The target is a bacterial protein containing an ABM (antibiotic biosynthesis monooxygenase) domain. The site on it combines a helical surface with a neighbouring loop and strand, and the binder is a nanobody.

Target sequence: MNTSSNVLVSIAVLKAKAGKEQALKQELLALVEPTRAEPGNLDYVLFKLRDEQGTFYMREAFRDQAALDAHFSMPYFQRFAATVDDLLEEPLQLIFLEQVSA

Starting nanobody: EVQLLESGGGEVQPGGSLRLSCAASGFLVRDNVMSWYRQAPGKQREWVSVIGPSGVTDYAESVKGRFTISRDNAKNTLYLQMSSLRAEDTAVYYCAKVVFSGNITRLYWGQGTLVTVKP

In silico complex, binder last:
């Protein structure tokens, strides 16, 4: 029973292994529309690091922890998770942020 | 200090049943999204089933109606009840959770338990 703001704002950092950049990009793109359709998703935008191949950022916001748990429970996320280690140079990083501007 | 220890694998006849267990330590199963995956020889690891903290479950289409994920929160243990087993179910089965360490999220895997369905 949390009545305060519990919005979870984050950036996921994903670095592809050499030669896996297009495969990772396609896997990440496949998450975008289903995630945006989740009732608890507030923001989900994929970026690529400029002037570099294979580094991606997903800007994310979810209504609360339950919404984020629901996202992780979705079959499309679970299928992505099954094979992502084969595509990533290092474990994905999920950086939670506090909004300081309006 | 997260540990996941799978057990319950073995050889079984087609149509048979097995229950896999995953004993967890270092975290509470009830508070986490928990999953089963499997990997057959020469194949990509594939998702089998998920249970979230609320108790909502889901399954890969290939196992729906035959496999049931559950947990015993008092024993901090995840289960996979498998029935109507087929040769195609032969694989190493892995228990998994998302590990939240500082600002890093990753799936944590157990060592796996082998299920062999005889031809």
């Amino acid at each position: 029973m949390n009545t305060s703001s519990n919005v979870l704002v984050s950036i996921a950092v994903l670095k592809a292994k050499a030669g896996k950049e297009q495969a990772l990009k396609q896997e990440l793109l496949a998450l975008v529309e289903p995630t945006r359709a989740e009732p608890g998703n507030l923001d989900y935008v994929l970026f690529k690091l400029r002037d570099e191949q294979g580094t991606f950022y997903m800007r994310e916001a979810f209504r609360d922890q339950a919404a984020l748990d629901a996202h992780f429970s979705m079959p499309y996320f679970q299928r992505f998770a099954a094979t992502v280690d084969d595509l990533l140079e290092e474990p994905l990083q999920l950086i939670f942020l506090e909004q300081v501007s309006a | 200090e997260v540990q996941l220890l799978e057990s319950g694998g073995g050889e079984v006849q087609p149509g048979g049943s097995l229950r896999l267990s995953c004993a967890a330590s270092g975290f509470l199963v009830r508070d986490n999204v928990m999953s089963w995956y499997r990997q057959a020889p020469g194949k990509q690891r594939e998702w089998v089933s998920v249970i979230g903290p609320s108790g909502v479950t889901d399954y890969a289409e290939s196992v729906k109606g035959r496999f049931t994920i559950s947990r015993d929160n008092a024993k901090n243990t995840l289960y996979l009840q498998m029935s109507s087993l087929r040769a195609e179910d032969t694989a190493v089965y892995y228990c998994a959770k998302v590990v939240f360490s500082g600002n890093i999220t990753r799936l944590y895997w157990g060592q796996g338990t082998l299920v062999t369905v005889k031809p």

Residues are numbered sequentially along each chain, with no antibody numbering scheme. The helical part of the site lies between target A66 and A82, the loop supplies P91 and L92, and the strand runs from Q93 to F96. All structures and effects on binding described here are computer predictions, not measurements. Each variant is made from the running best and compared with it, and the starting nanobody holds that place until a variant improves on it.

The first variant carries P53Y in CDR2, where the proline rests against target D69. The mutation is predicted to destabilize the complex greatly. No reliable bound arrangement emerges, so there are no new contacts to interpret. Proline is compact and restricts the backbone, and a tyrosine may be too bulky here or may let the loop change shape.

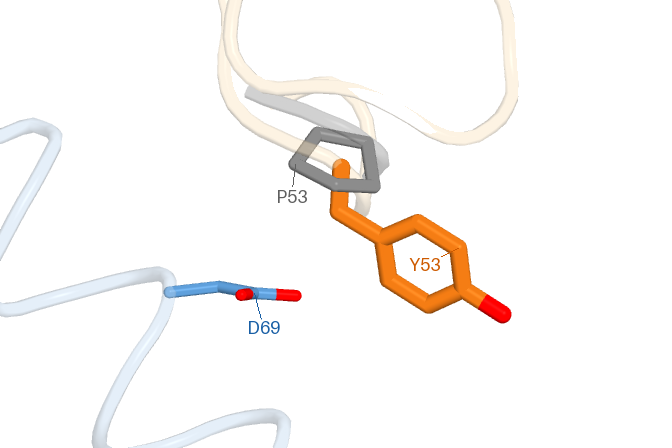
Binder mutation P53Y beside target D69, with the old side chain in gray, the new one in orange and the target in blue. The close-ups each come from a single predicted structure, whose polar contacts are dashed; only those that persist from model to model count as bonds in the text.

N103I alters a CDR3 residue that lies against target I95 and makes a backbone-to-backbone hydrogen bond with target L94. The modelled interaction gets weaker, and the nanobody's placement becomes uncertain. Isoleucine has the same backbone groups as asparagine, so any harm to that bond would be indirect, perhaps through a poor fit of its branched, nonpolar side chain.

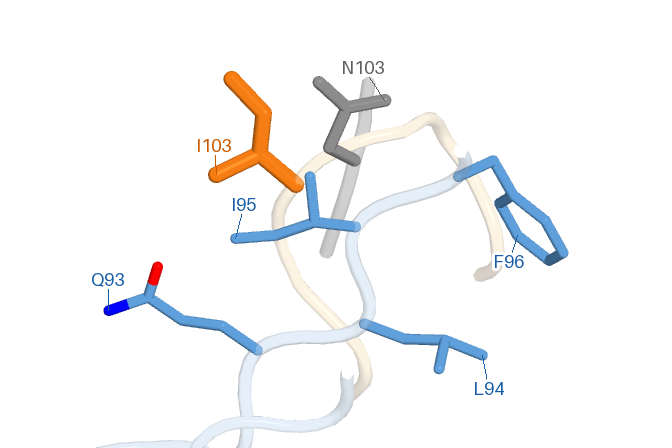
N103I alongside target Q93, L94, I95 and F96.

N103F puts an aromatic ring on the same residue, next to target L94 and I95. A large destabilization is predicted, with no trustworthy model of the bound state. The ring may need more room than is available where CDR3 pairs with the target strand.

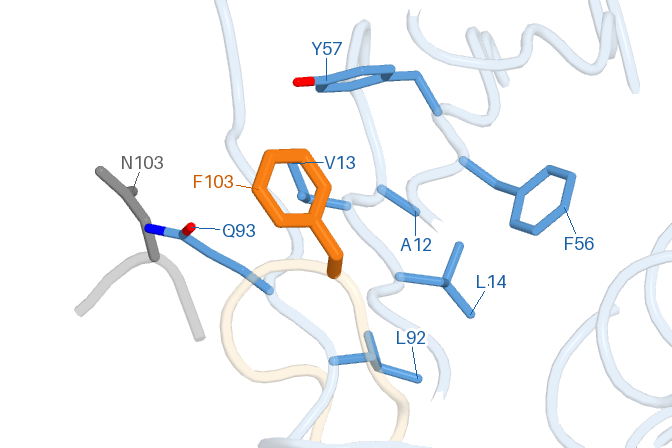
N103F laid onto the earlier design's pose, near target residues including F56, Y57, L92 and Q93.

In CDR2, V50 packs against target S73 and Q78, and V50S makes it smaller and polar. The modelled interaction becomes much weaker, and the variant cannot be placed with confidence. Even polar target residues offer carbon surfaces for packing, which serine probably covers less well than valine.

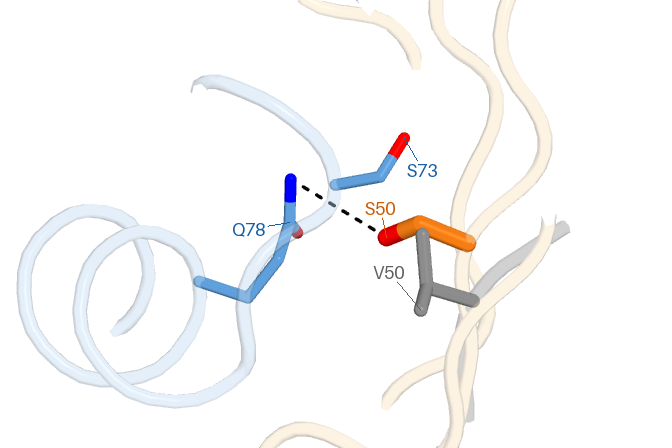
V50S with target S73 and Q78.

V33S makes the same exchange in CDR1, at a valine nestled among target D69, F72 and S73. This is predicted to destabilize the complex severely. The new contacts are uncertain, but a plausible cost is the loss of nonpolar packing against the F72 ring.

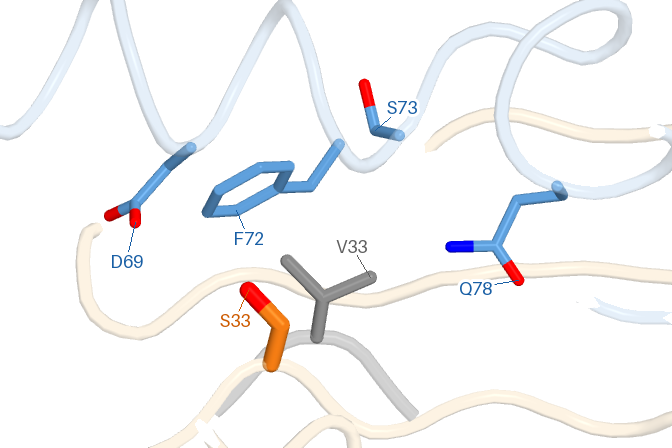
V33S among target D69, F72, S73 and Q78.

V33I keeps that residue hydrophobic and adds a carbon where it meets target D69, F72 and S73. The result is a far weaker modelled interaction, without a dependable binding geometry. Since serine also fares badly, the space seems closely matched to valine in size.

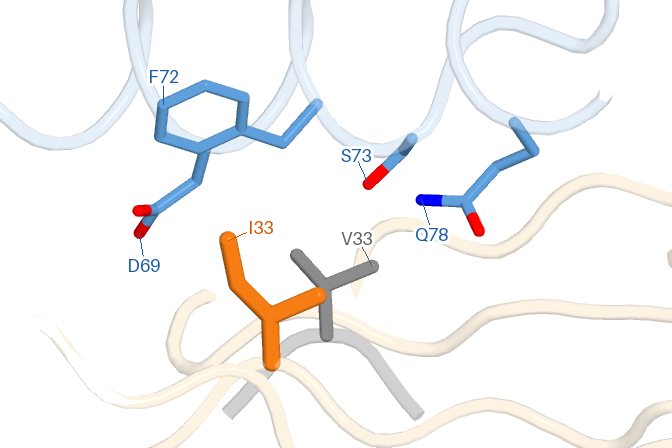
V33I with target D69, F72, S73 and Q78.

F100L replaces a CDR3 ring that lies on target F96 with an aliphatic side chain. The predicted stability of the complex is essentially unchanged, and the mutation is not carried forward. Leucine only grazes target L94 and no longer packs against F96, which suggests that the contact between the rings contributes little.

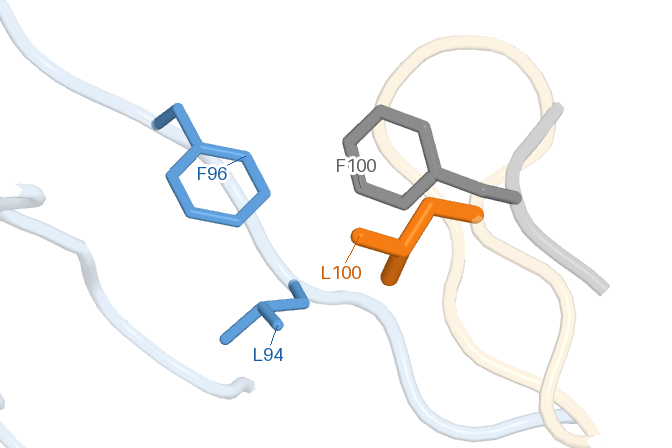
F100L near target L94 and F96.

N103G removes the side chain that touches target I95, leaving the backbone groups that pair with target L94. In the model the interaction weakens sharply, and no bound position can be assigned reliably. Glycine gives up packing and probably makes the loop more flexible. Asparagine may offer a balance of size, polarity and backbone preference that isoleucine, phenylalanine and glycine each miss.

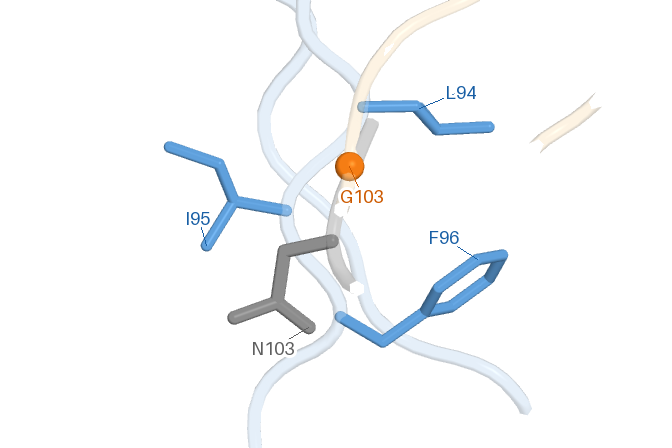
N103G beside target L94, I95 and F96.

Further along CDR3, T105Y puts a large aromatic residue in place of a threonine that contacts target L94. The modelled interaction is about as strong as before, so threonine stays. The tyrosine packs against target F77 and L92 and makes a backbone hydrogen bond with L92, while binder F100 gains contact with L94. These additions do not explain the neutral result, though an offsetting cost, such as partly burying the hydroxyl, could.

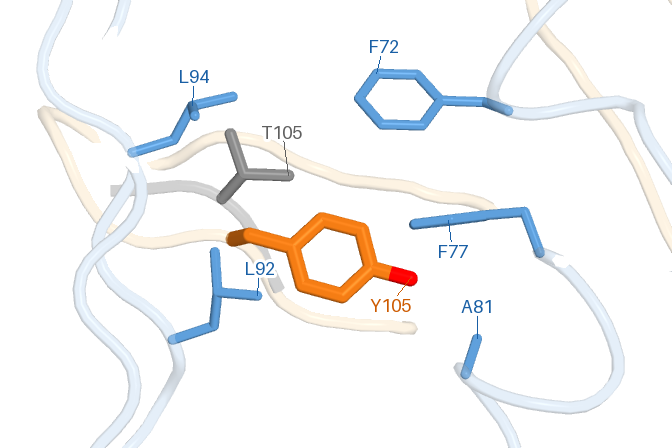
T105Y with target F72, F77, A81, L92 and L94.

P53L exchanges the proline on target D69 for a longer, more flexible hydrophobic residue. The complex is predicted to be much less stable, and its geometry is unresolved. With leucine and tyrosine both faring poorly, proline's small size or its hold on the CDR2 backbone probably matters more than hydrophobic surface.

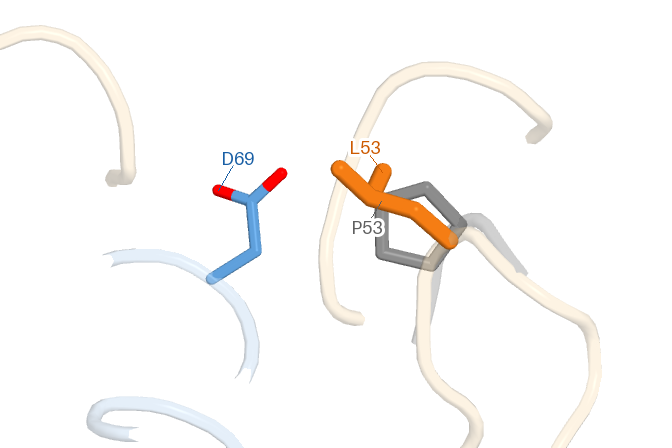
P53L laid onto the earlier design's pose, next to target D69.

V33L lengthens the side chain facing target D69, F72 and S73 and moves its branch point outward. This greatly weakens the modelled interaction and leaves no credible set of contacts. Together with serine and isoleucine, leucine points to a tight fit that calls for both valine's shape and its nonpolar character.

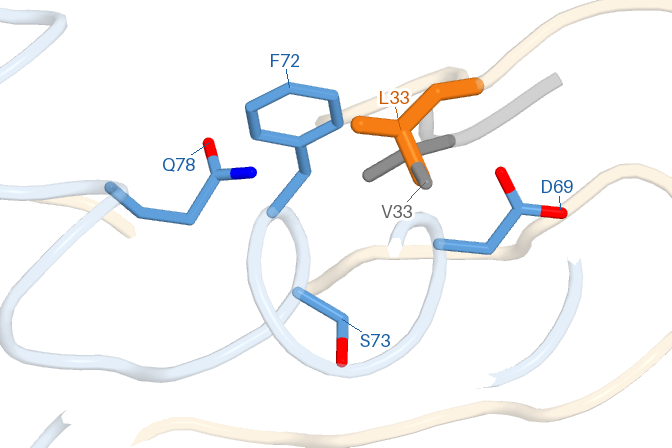
V33L among target D69, F72, S73 and Q78.

V50T nearly preserves the shape of the valine against target S73 and Q78, swapping a methyl group for a hydroxyl. The prediction is a strong destabilization, with the binding mode left uncertain. Because size hardly changes, polarity is the likelier cause: threonine, like serine, may shield a hydroxyl from water without finding it a hydrogen-bond partner.

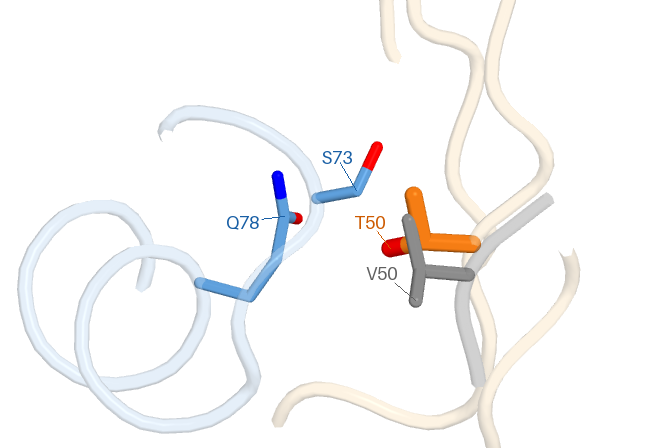
V50T beside target S73 and Q78.

S35 in CDR1 hydrogen-bonds to target Q78, and S35R replaces it with a long, positively charged residue. The modelled interaction gets far weaker, and the variant has no well-defined position on the target. Binder Y37, W47 and V50 also gather around Q78, so arginine probably lacks room and may forfeit the serine's bond as well.

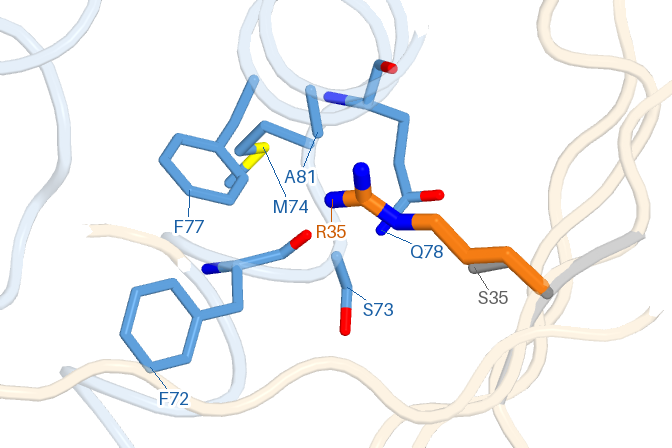
S35R laid onto the earlier design's pose, with target F72, S73, M74, F77, Q78 and A81.

G52N adds a side chain to a CDR2 glycine that only brushes target S73. The mutation is predicted to stabilize the complex, and this variant becomes the running best. The asparagine makes glancing contact with target D69, A70 and S73, and binder F100 now packs against target L94. Such light contacts do not fully explain the gain, although a small amide plausibly suits this largely polar patch of helix.

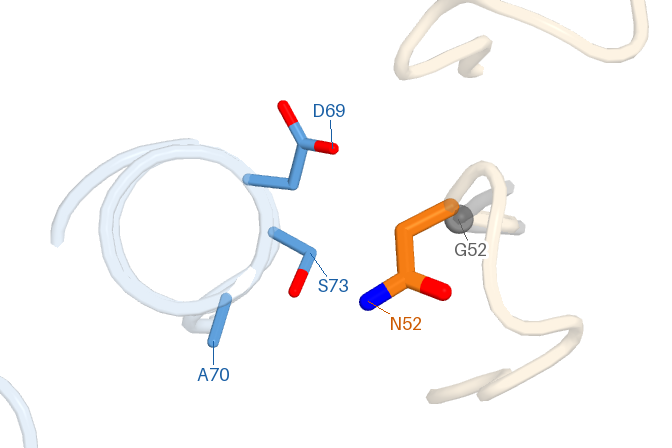
G52N near target D69, A70 and S73.

With N52 in place, binder T105 touches target L92 and L94 and shares a backbone hydrogen bond with L92. T105F gives it a wholly nonpolar ring. The modelled interaction gets stronger, so the mutation joins G52N in the running best. Phenylalanine keeps the backbone bond and packs against target F72, F77 and L92. Binder V98 also gains contact with target F72, and binder I104 with target P91. The ring appears to fill a hydrophobic hollow between the helical surface and the loop.

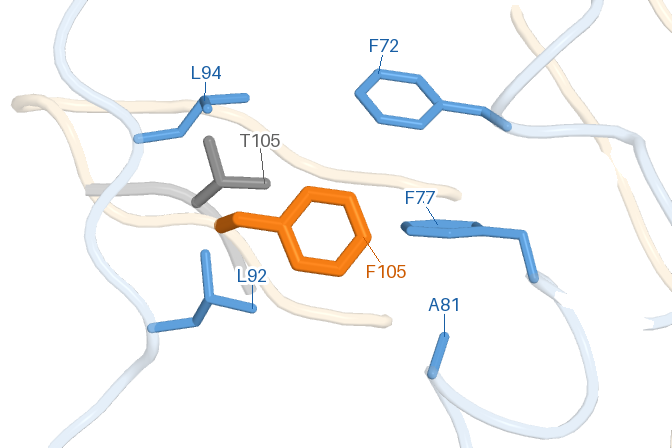
T105F among target F72, F77, A81, L92 and L94.

F105Y adds a hydroxyl to the ring sitting against target F72, F77 and L92. It is predicted to destabilize the complex substantially, and phenylalanine is retained. Tyrosine keeps the same packing partners and backbone bond, but binder V98 loses its contact with F72. The hydroxyl may be costly to accommodate in these nonpolar surroundings, which would also fit tyrosine's earlier failure to improve on threonine.

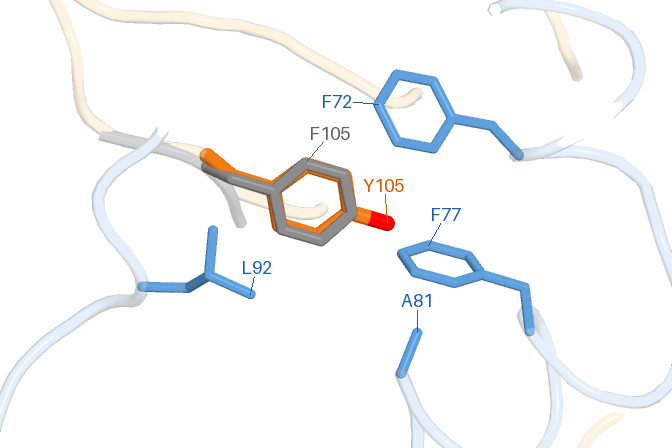
F105Y with target F72, F77, A81 and L92.

V50I enlarges the valine on target S73 and Q78 without adding polarity. The modelled interaction is much weaker, and the running best is unchanged. The nanobody shifts, with I50 touching only Q78 and binder V33 leaving target D69, F72 and S73 for Q78. Binder Y37 gains a hydrogen bond to the backbone of target A82, and binder R45 a salt bridge with target D85, but these apparently do not compensate. The extra carbon seems to push the nanobody out of its close fit on the helical surface.

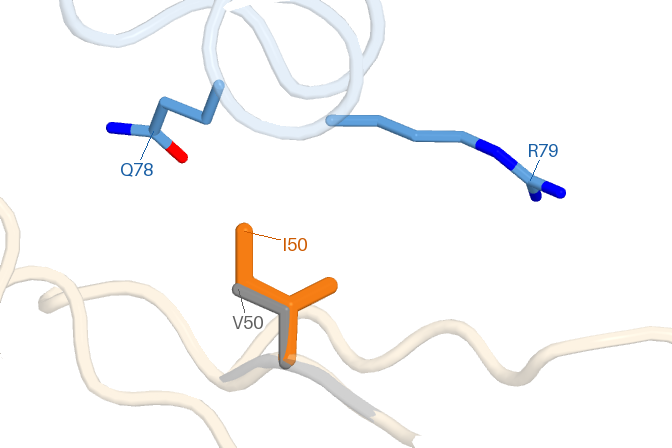
V50I with the old binder laid onto the new pose, near target Q78 and R79.

In the running best, binder F100 lies against target L94 and F96, and F100T replaces it with a small, branched, polar residue. A large stabilization is predicted, making this variant the running best. Threonine packs against target F72 and L94, and other CDR3 residues gain contacts: I104 with target Q93, F105 with target L94 and L107 with target A82. Removing the ring may let the whole loop settle closer. Leucine may have been too large to do the same, but it was tried before N52 and F105 were present, so the comparison is imperfect.

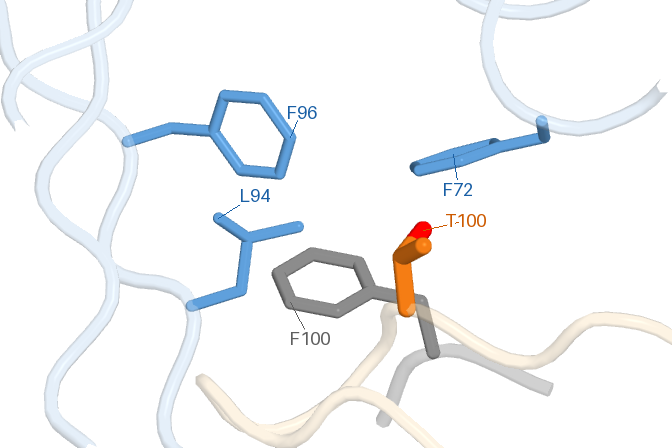
F100T with target F72, L94 and F96.

The best design overall combines G52N, T105F and F100T, and is predicted to form a far more stable complex than the starting nanobody. Its interface is modelled with confidence, and there binder N52 hydrogen-bonds to target S73.

Final nanobody: EVQLLESGGGEVQPGGSLRLSCAASGFLVRDNVMSWYRQAPGKQREWVSVINPSGVTDYAESVKGRFTISRDNAKNTLYLQMSSLRAEDTAVYYCAKVVTSGNIFRLYWGQGTLVTVKP

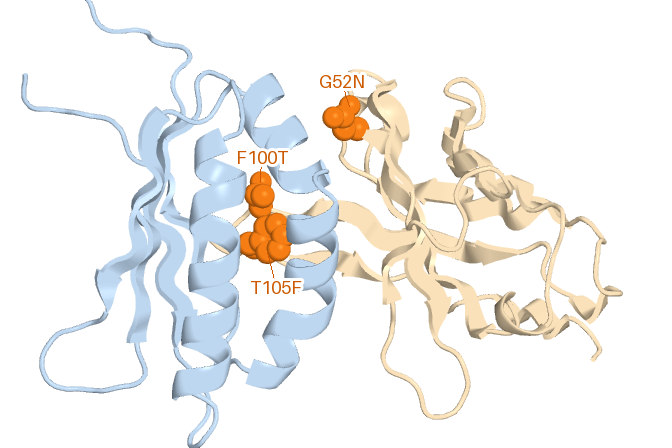
The whole final complex, with the target in pale blue, the binder in pale orange and the side chains that differ from the start as orange spheres.

On the helical part of this target, the predictions favor compact, closely fitted side chains: valine at binder position 33 against target D69, F72 and S73, valine at 50 against S73 and Q78, proline at 53 on D69, and asparagine at 52 as a polar partner for S73. Target Q78 is held by hydrogen bonds from binder S35 and the framework residues Y37 and W47, though only S35 was varied.

Along the target's loop and strand, the predictions favor a CDR3 that pairs backbone to backbone, through binder N103 with target L94 and binder F105 with target L92. Position 105 does best with a nonpolar aromatic ring among target F72, F77, A81, L92 and L94, and position 100 with a small threonine against F72 and L94.

The changes to avoid, by these predictions, are larger or more polar residues at binder positions 33 and 50, a long charged side chain at 35, bulky replacements for P53, glycine or large hydrophobic residues at 103, and a hydroxyl on the ring at 105.